Side-chain changes in a minibinder against the cell division protein ZapD

The binder covers a surface of ZapD made of exposed strands, neighboring loops and the start of a helix. Aromatic side chains and open backbone lie in the middle, with charged residues around the rim. All structures and binding effects described here are computed in silico, not measured.

Target sequence: MITYEYPFNERIRTLLRLEDLHERFNFFLHQNHALQHHVALTLVFEMLEVASRSDLKSDLLQELERQKQILAGYREHPNIQKEVLDDVLKEIDQVSAALVNTLGKTGQSIRENEWLMSVRGRTMIPGGACEFDLPSYYAWQHRSTEERYKDIQNWFSPMASLLDAVGLVLRLLRASGVQFKVIAESGSYQQMLQGKVHQMLRIKVEEKSGAIPEASANKYMLWIRFTKQDGDLKPKLLEEDVSCELTLC

Starting binder (66 residues): RYSEDDDWYEFANGYGVVIIYEDEDGNFSISDPDLRESLRRYLLDNEDYFREAFGDEFDRIIRFLR

A model of the two together, with the target as the first chain:
């Protein structure tokens, strides 16, 4: 099964992009090679750039509080596993507290590191981080794996609370929706979006189907069409039935 | 630039996901300006489908994307 996620607003778009960058960062940070640690460092710079939206911290705290209120309302539900619910509520409080305790603008200490910003400037130029362009960076790449790991981890650490909150918000959002099965007849499906404001659509399709969703939406309606990619050729509309699973979050 | 009260139109295709926002005054904005031309051609290539789906708003969106 392949899961496609479509944000319905700019806030969720930003969170999904940060989650993707953070996952890639963690993968490369835990590699051994200097070239892989170079990639990890460039991902720090990418996360800093995407997270530069002025109200991201406030938006995350507001969303965590909103989710907390919704979940707290479920305590009265007869089939609720109270221990699991209480663990989630505690996690929200812990992540919110850590985020509140961060000082200044997101990643300000990274932006104030003149050497890091010079490295960032060189990585933005094609081929711009060669040995002769920045000998101090080349020397850094020759440090041990453990030394590079420590440095990158320390440089990332000012954003850790923010990225933890991103991960938690998205996890809660994905869990908030009910998955249901549909058949897109002749490759097309539509439905009304009455009653609730949704923040994200999740579409699951079988990998073997080769079906690639194209989604369009507004406040009132959702439209889905499926395509297939045939090598390098332009994707073509599927005219056969496609089974998929949808979640409106 | 985004408000919870804004109308929005989302288009996800094989080349990207683009959101068009409409504020209370009827002014449009686009989530990814670099995808403006790509979105415009996608909508025009599928004009009958999107014209049926969005009605009069289709013409307003196309004019904005020019």

At the start, the binder's first strand pairs with the backbone of ZapD A215 and A217. Its second strand and a loop face the target's N-terminal segment, and its first helix lies over ZapD E214, W223 and R225. Each design is compared with the reference, the best design up to that point, beginning with this sequence. Changes always refer to binder residues.

1. W8->Q with D45->N is predicted to weaken binding. In the reference, W8 of the first strand rests against ZapD F8, A217, N218 and K219, while helical D45 has no consistent partner. The new design cannot be placed reliably on the target. Loss of the broad indole surface is a plausible cause, although the two changes are not separated. Neither is kept.

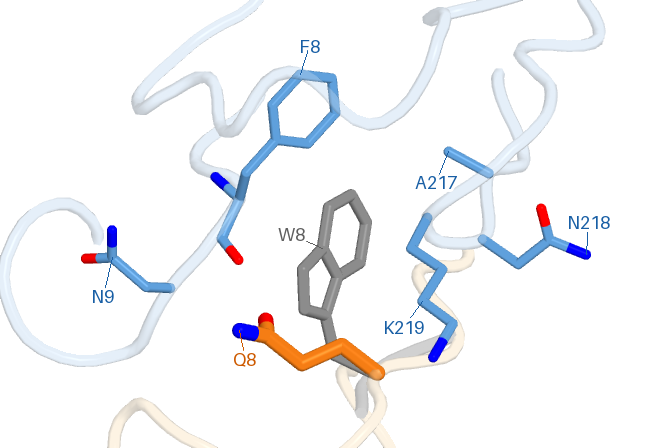
W8->Q near ZapD F8, A217, N218 and K219, with the old side chain in gray, the new one in orange and target residues in blue. Each close-up shows one of several predicted models, with close polar atoms joined by dashes; the text follows the consensus of the predictions, so the two can differ.

2. A53->N is expected to enhance affinity greatly. The alanine, in the first helix, only touches ZapD W223; asparagine keeps that contact and adds a hydrogen bond. Elsewhere, binder D5, F11 and Y15 engage ZapD K219, S216 and P235, respectively, while the binder's I19 loses ZapD R13 and its Y42 loses a hydrogen bond to ZapD R225. A small amide seems well matched to the tryptophan and may settle the wider interface. This design becomes the reference.

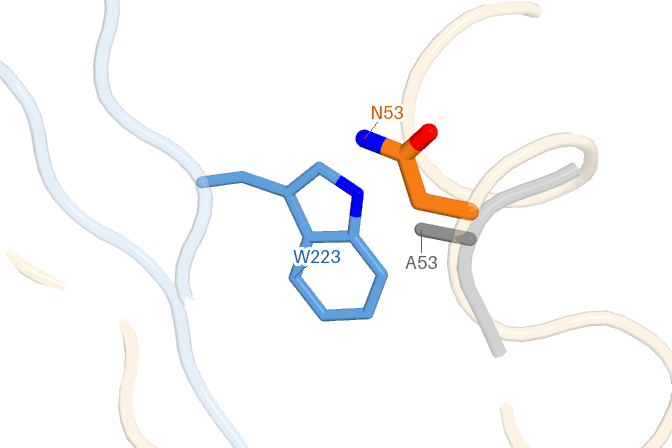
A53->N beside ZapD W223.

3. Together, Y2->W and E10->R are computed to be strongly unfavorable. Loop residue 2 leaves ZapD E10 for a patch including ZapD R11, I12 and L15. The arginine retains the strand pairing with ZapD A217 and hydrogen-bonds to the backbone of ZapD P7 and F8, but binder Y15 and I19 lose contact with ZapD P235 and F8. Either larger side chain could be disturbing the fit despite its new contacts. The reference stands.

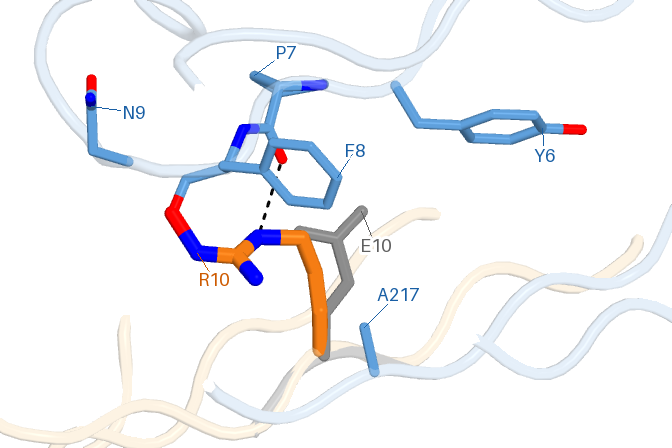
E10->R among ZapD Y6, P7, F8, N9 and A217.

4. Y2->S is predicted to be neutral. The tyrosine's contact with ZapD E10 disappears and serine finds no lasting replacement, which suggests that the ring contributes little. The change is not adopted.

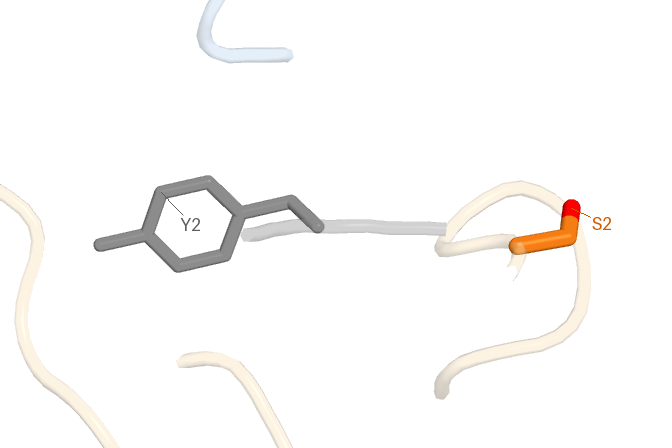
Y2->S, with the old binder superposed on the new pose and no target residue near enough to show.

5. Y2->M leaves expected affinity essentially unchanged. Methionine also makes no persistent contact, and a salt bridge from binder E4 to ZapD R11 is lost at no evident cost. This end of the binder appears peripheral, and Y2 stays.

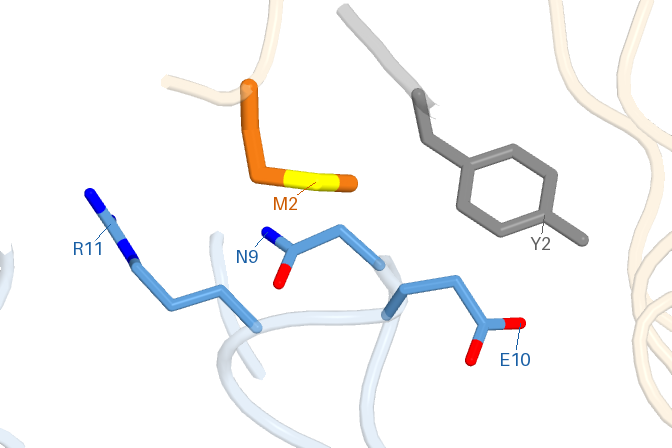
Y2->M near ZapD N9, E10 and R11, with the old binder superposed on the new pose.

6. The pair Y9->L and F54->I is expected to reduce affinity. Y9, in the first strand, lies against ZapD N218, whereas leucine only grazes that area. Helical F54 spans ZapD S216, A217 and W223, but isoleucine reaches W223 alone. Branched aliphatic groups probably cover this surface less well than flat rings, though the loss cannot be assigned to either position. Both aromatics are retained.

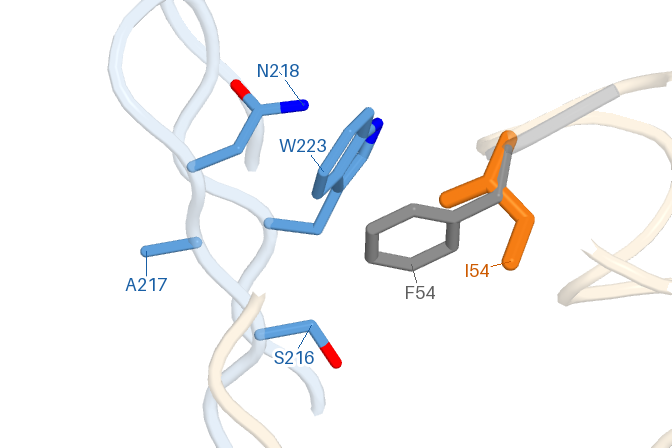
F54->I facing ZapD S216, A217, N218 and W223.

7. Combining D5->Y with N53->W is predicted to be highly deleterious. In the reference, loop residue D5 has a backbone hydrogen bond with ZapD K219, and N53 bonds to ZapD W223. No dependable arrangement of the complex emerges after the changes. An indole may be too bulky for a site that accommodates alanine and asparagine, but the tyrosine could also contribute. The design is dropped.

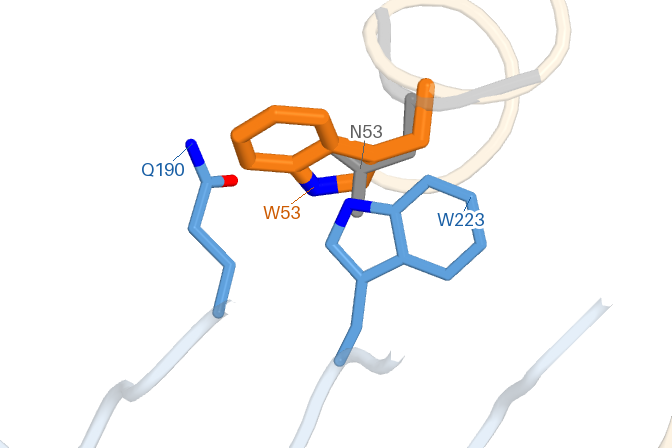
N53->W near ZapD Q190 and W223.

8. With Y15->I, binding is predicted to weaken. The tyrosine extends from the loop between the binder's strands to ZapD P235, a contact that isoleucine does not sustain. The binder's E4 also loses its salt bridge to ZapD R11, while its Y42 regains the hydrogen bond to ZapD R225. Aromatic rings pack well against proline, so the shorter side chain probably forfeits a useful contact. Y15 is kept.

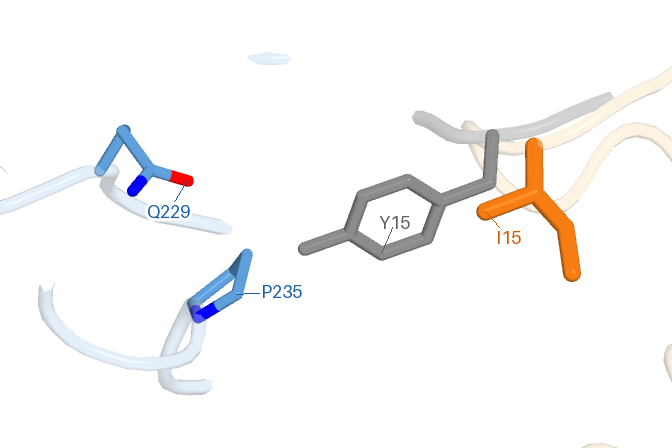
Y15->I near ZapD Q229 and P235.

9. N53->D is expected to reduce affinity sharply. The asparagine packs against and hydrogen-bonds to ZapD W223, whereas the aspartate design has no well-defined binding position. The two side chains are nearly the same shape, so the likely cause is the cost of partly burying a charge, or the loss of the amide's hydrogen-bond donor. N53 remains.

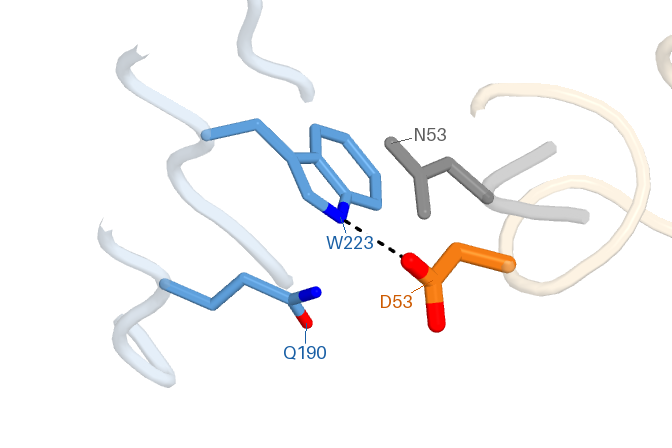
N53->D near ZapD Q190 and W223.

10. A12->F plus I19->L is computed to be unfavorable. Residue 12 keeps its pairing with ZapD A215 and its contact with ZapD Y6, and now touches ZapD F8 too. Residue 19, in the second strand, still meets ZapD F8 and N9. However, binder D5, V17 and Y21 lose hydrogen bonds to ZapD K219, R13 and E10, respectively. Added bulk or altered branching may displace the strands, and neither change is carried forward.

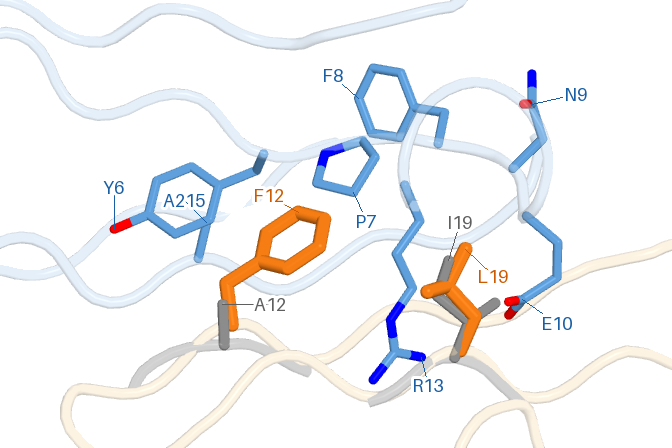
A12->F and I19->L near ZapD Y6, P7, F8, N9, E10, R13 and A215.

11. Y49->F is predicted to weaken binding substantially. This helical tyrosine lies against ZapD R225; phenylalanine does too, and also touches ZapD W223. Binder F11 and F54 lose contact with ZapD S216 and A217, respectively. Only a hydroxyl is removed, and it has no evident hydrogen bond to the target, so the contacts do not readily explain so large an effect. The tyrosine is retained.

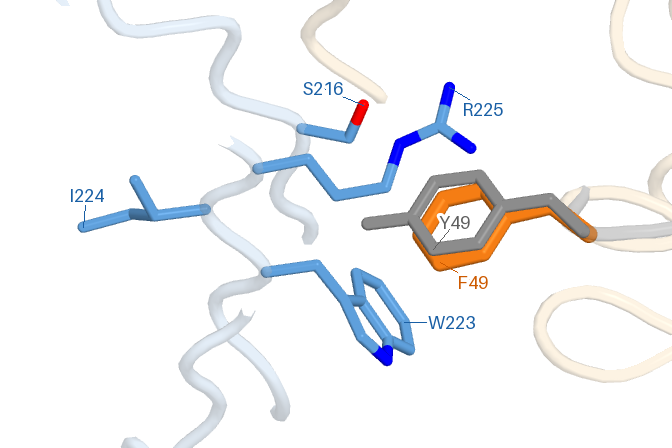
Y49->F beside ZapD S216, W223, I224 and R225.

12. E10->M is predicted to strengthen binding. Methionine preserves the backbone pairing with ZapD A217 and the packing against ZapD F8, and adds contact with ZapD A215. A flexible, uncharged chain probably suits this nonpolar spot better than a carboxylate. The gain comes even though binder E4, D5 and Y21 give up polar interactions with ZapD R11, K219 and E10. This design is the new reference.

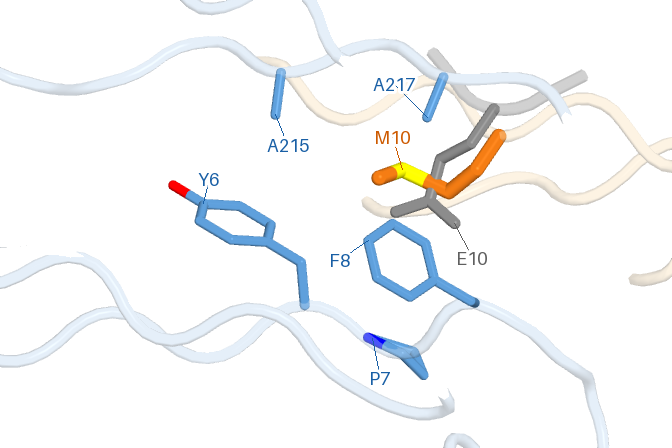
E10->M among ZapD Y6, P7, F8, A215 and A217.

13. For F11->I with F54->L, the computed effect is very unfavorable. F11, in the first strand, packs against ZapD S216, which isoleucine merely brushes. F54 covers ZapD S216 through N218 as well as W223, while leucine keeps only W223. Binder M10 picks up ZapD S216 and the binder's D5 bond returns, but its A12 loses packing on ZapD A215 and its E57 loses a hydrogen bond to ZapD N218. Removing both rings plausibly leaves the central strand poorly covered. The pair is discarded.

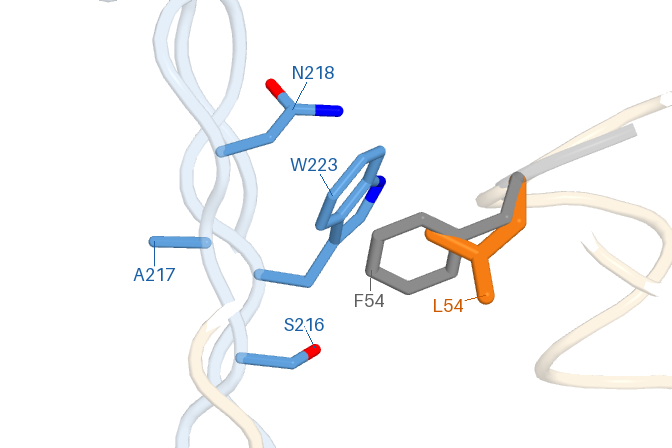
F54->L facing ZapD S216, A217, N218 and W223.

14. S31->D and D32->E are jointly predicted to be beneficial. In this loop, S31 hydrogen-bonds to ZapD R13, and D32 forms salt bridges with ZapD R13 and R17. Afterwards, D31 pairs with R13 and touches ZapD E10, while E32 pairs with R17. Binder Y2, D5 and I19 also gain contacts with ZapD E10, K219 and P7. Giving each arginine its own carboxylate may account for the improvement. Both changes enter the reference.

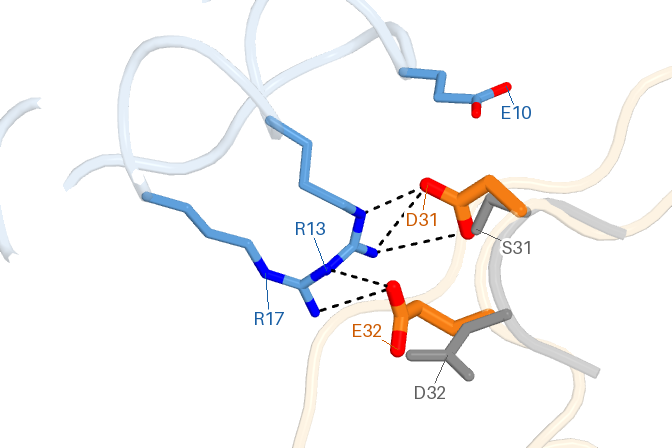
S31->D and D32->E opposite ZapD E10, R13 and R17.

15. I19->F is expected to reduce affinity. Isoleucine fits against ZapD P7, F8 and N9, and the ring extends further to ZapD E10 and R13. Yet binder N13 and V17 lose contact with ZapD E214 and Y6, binder Y21 loses its bond to the ZapD E10 backbone, and binder D31 comes close to the like charge of that glutamate. The larger residue seems to shift its neighbors out of place, and I19 stays.

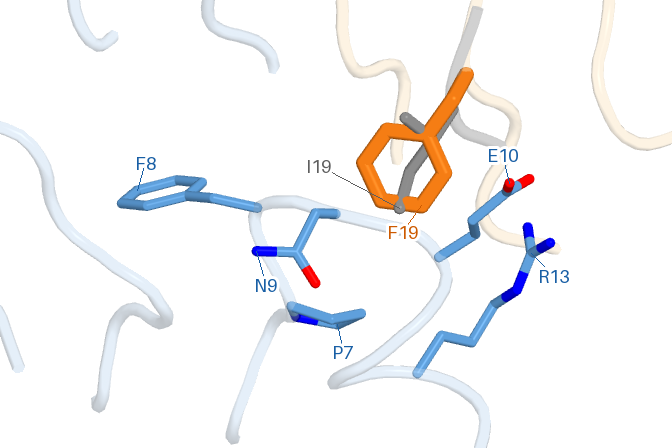
I19->F against ZapD P7, F8, N9, E10 and R13.

16. Y9->H together with D31->L is predicted to be markedly deleterious. Histidine maintains the contact with ZapD N218, but leucine loses the salt bridge to ZapD R13 and touches only ZapD E10. Binder E32 now lies near that same target glutamate, and binder N13, V17 and I19 each lose packing. A hydrophobic residue is probably a poor match for this charged patch, although the histidine may share responsibility. The reference is unchanged.

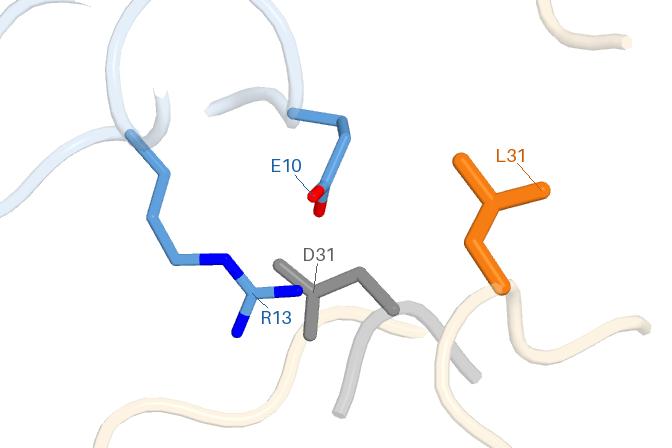
D31->L beside ZapD E10 and R13.

The best design overall is design 14, which carries E10->M, S31->D, D32->E and A53->N. It has a confidently modelled interface and is predicted to bind much more strongly than the starting binder.

Final binder: RYSEDDDWYMFANGYGVVIIYEDEDGNFSIDEPDLRESLRRYLLDNEDYFRENFGDEFDRIIRFLR

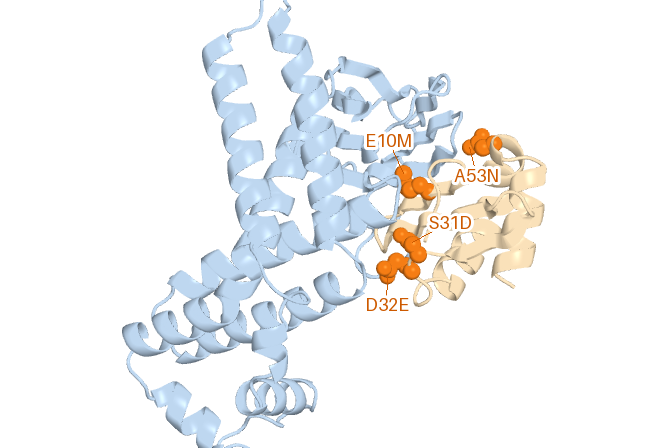
The final complex, with ZapD in pale blue, the binder in pale orange and side chains that differ from the start as orange spheres.

The predictions favor a binder strand paired with ZapD A215 and A217, with methionine at binder position 10 against ZapD F8. They favor a small neutral amide at binder position 53 beside ZapD W223, and acidic residues at binder positions 31 and 32 opposite ZapD R13 and R17. Binder Y15 and Y49 are best kept against ZapD P235 and R225. The binder's W8, Y9, F11 and F54 also appear worth preserving, although each is tested only alongside another change. Binder position 2 tolerates serine or methionine.

The changes to avoid in the binder are a negative charge at 53, phenylalanine at 19 and loss of the hydroxyl at 49. Paired changes also caution against bulky residues at 12 and 53, arginine at 10 and leucine at 31. Extra contacts from a larger side chain do not improve predicted binding here when neighboring residues lose theirs.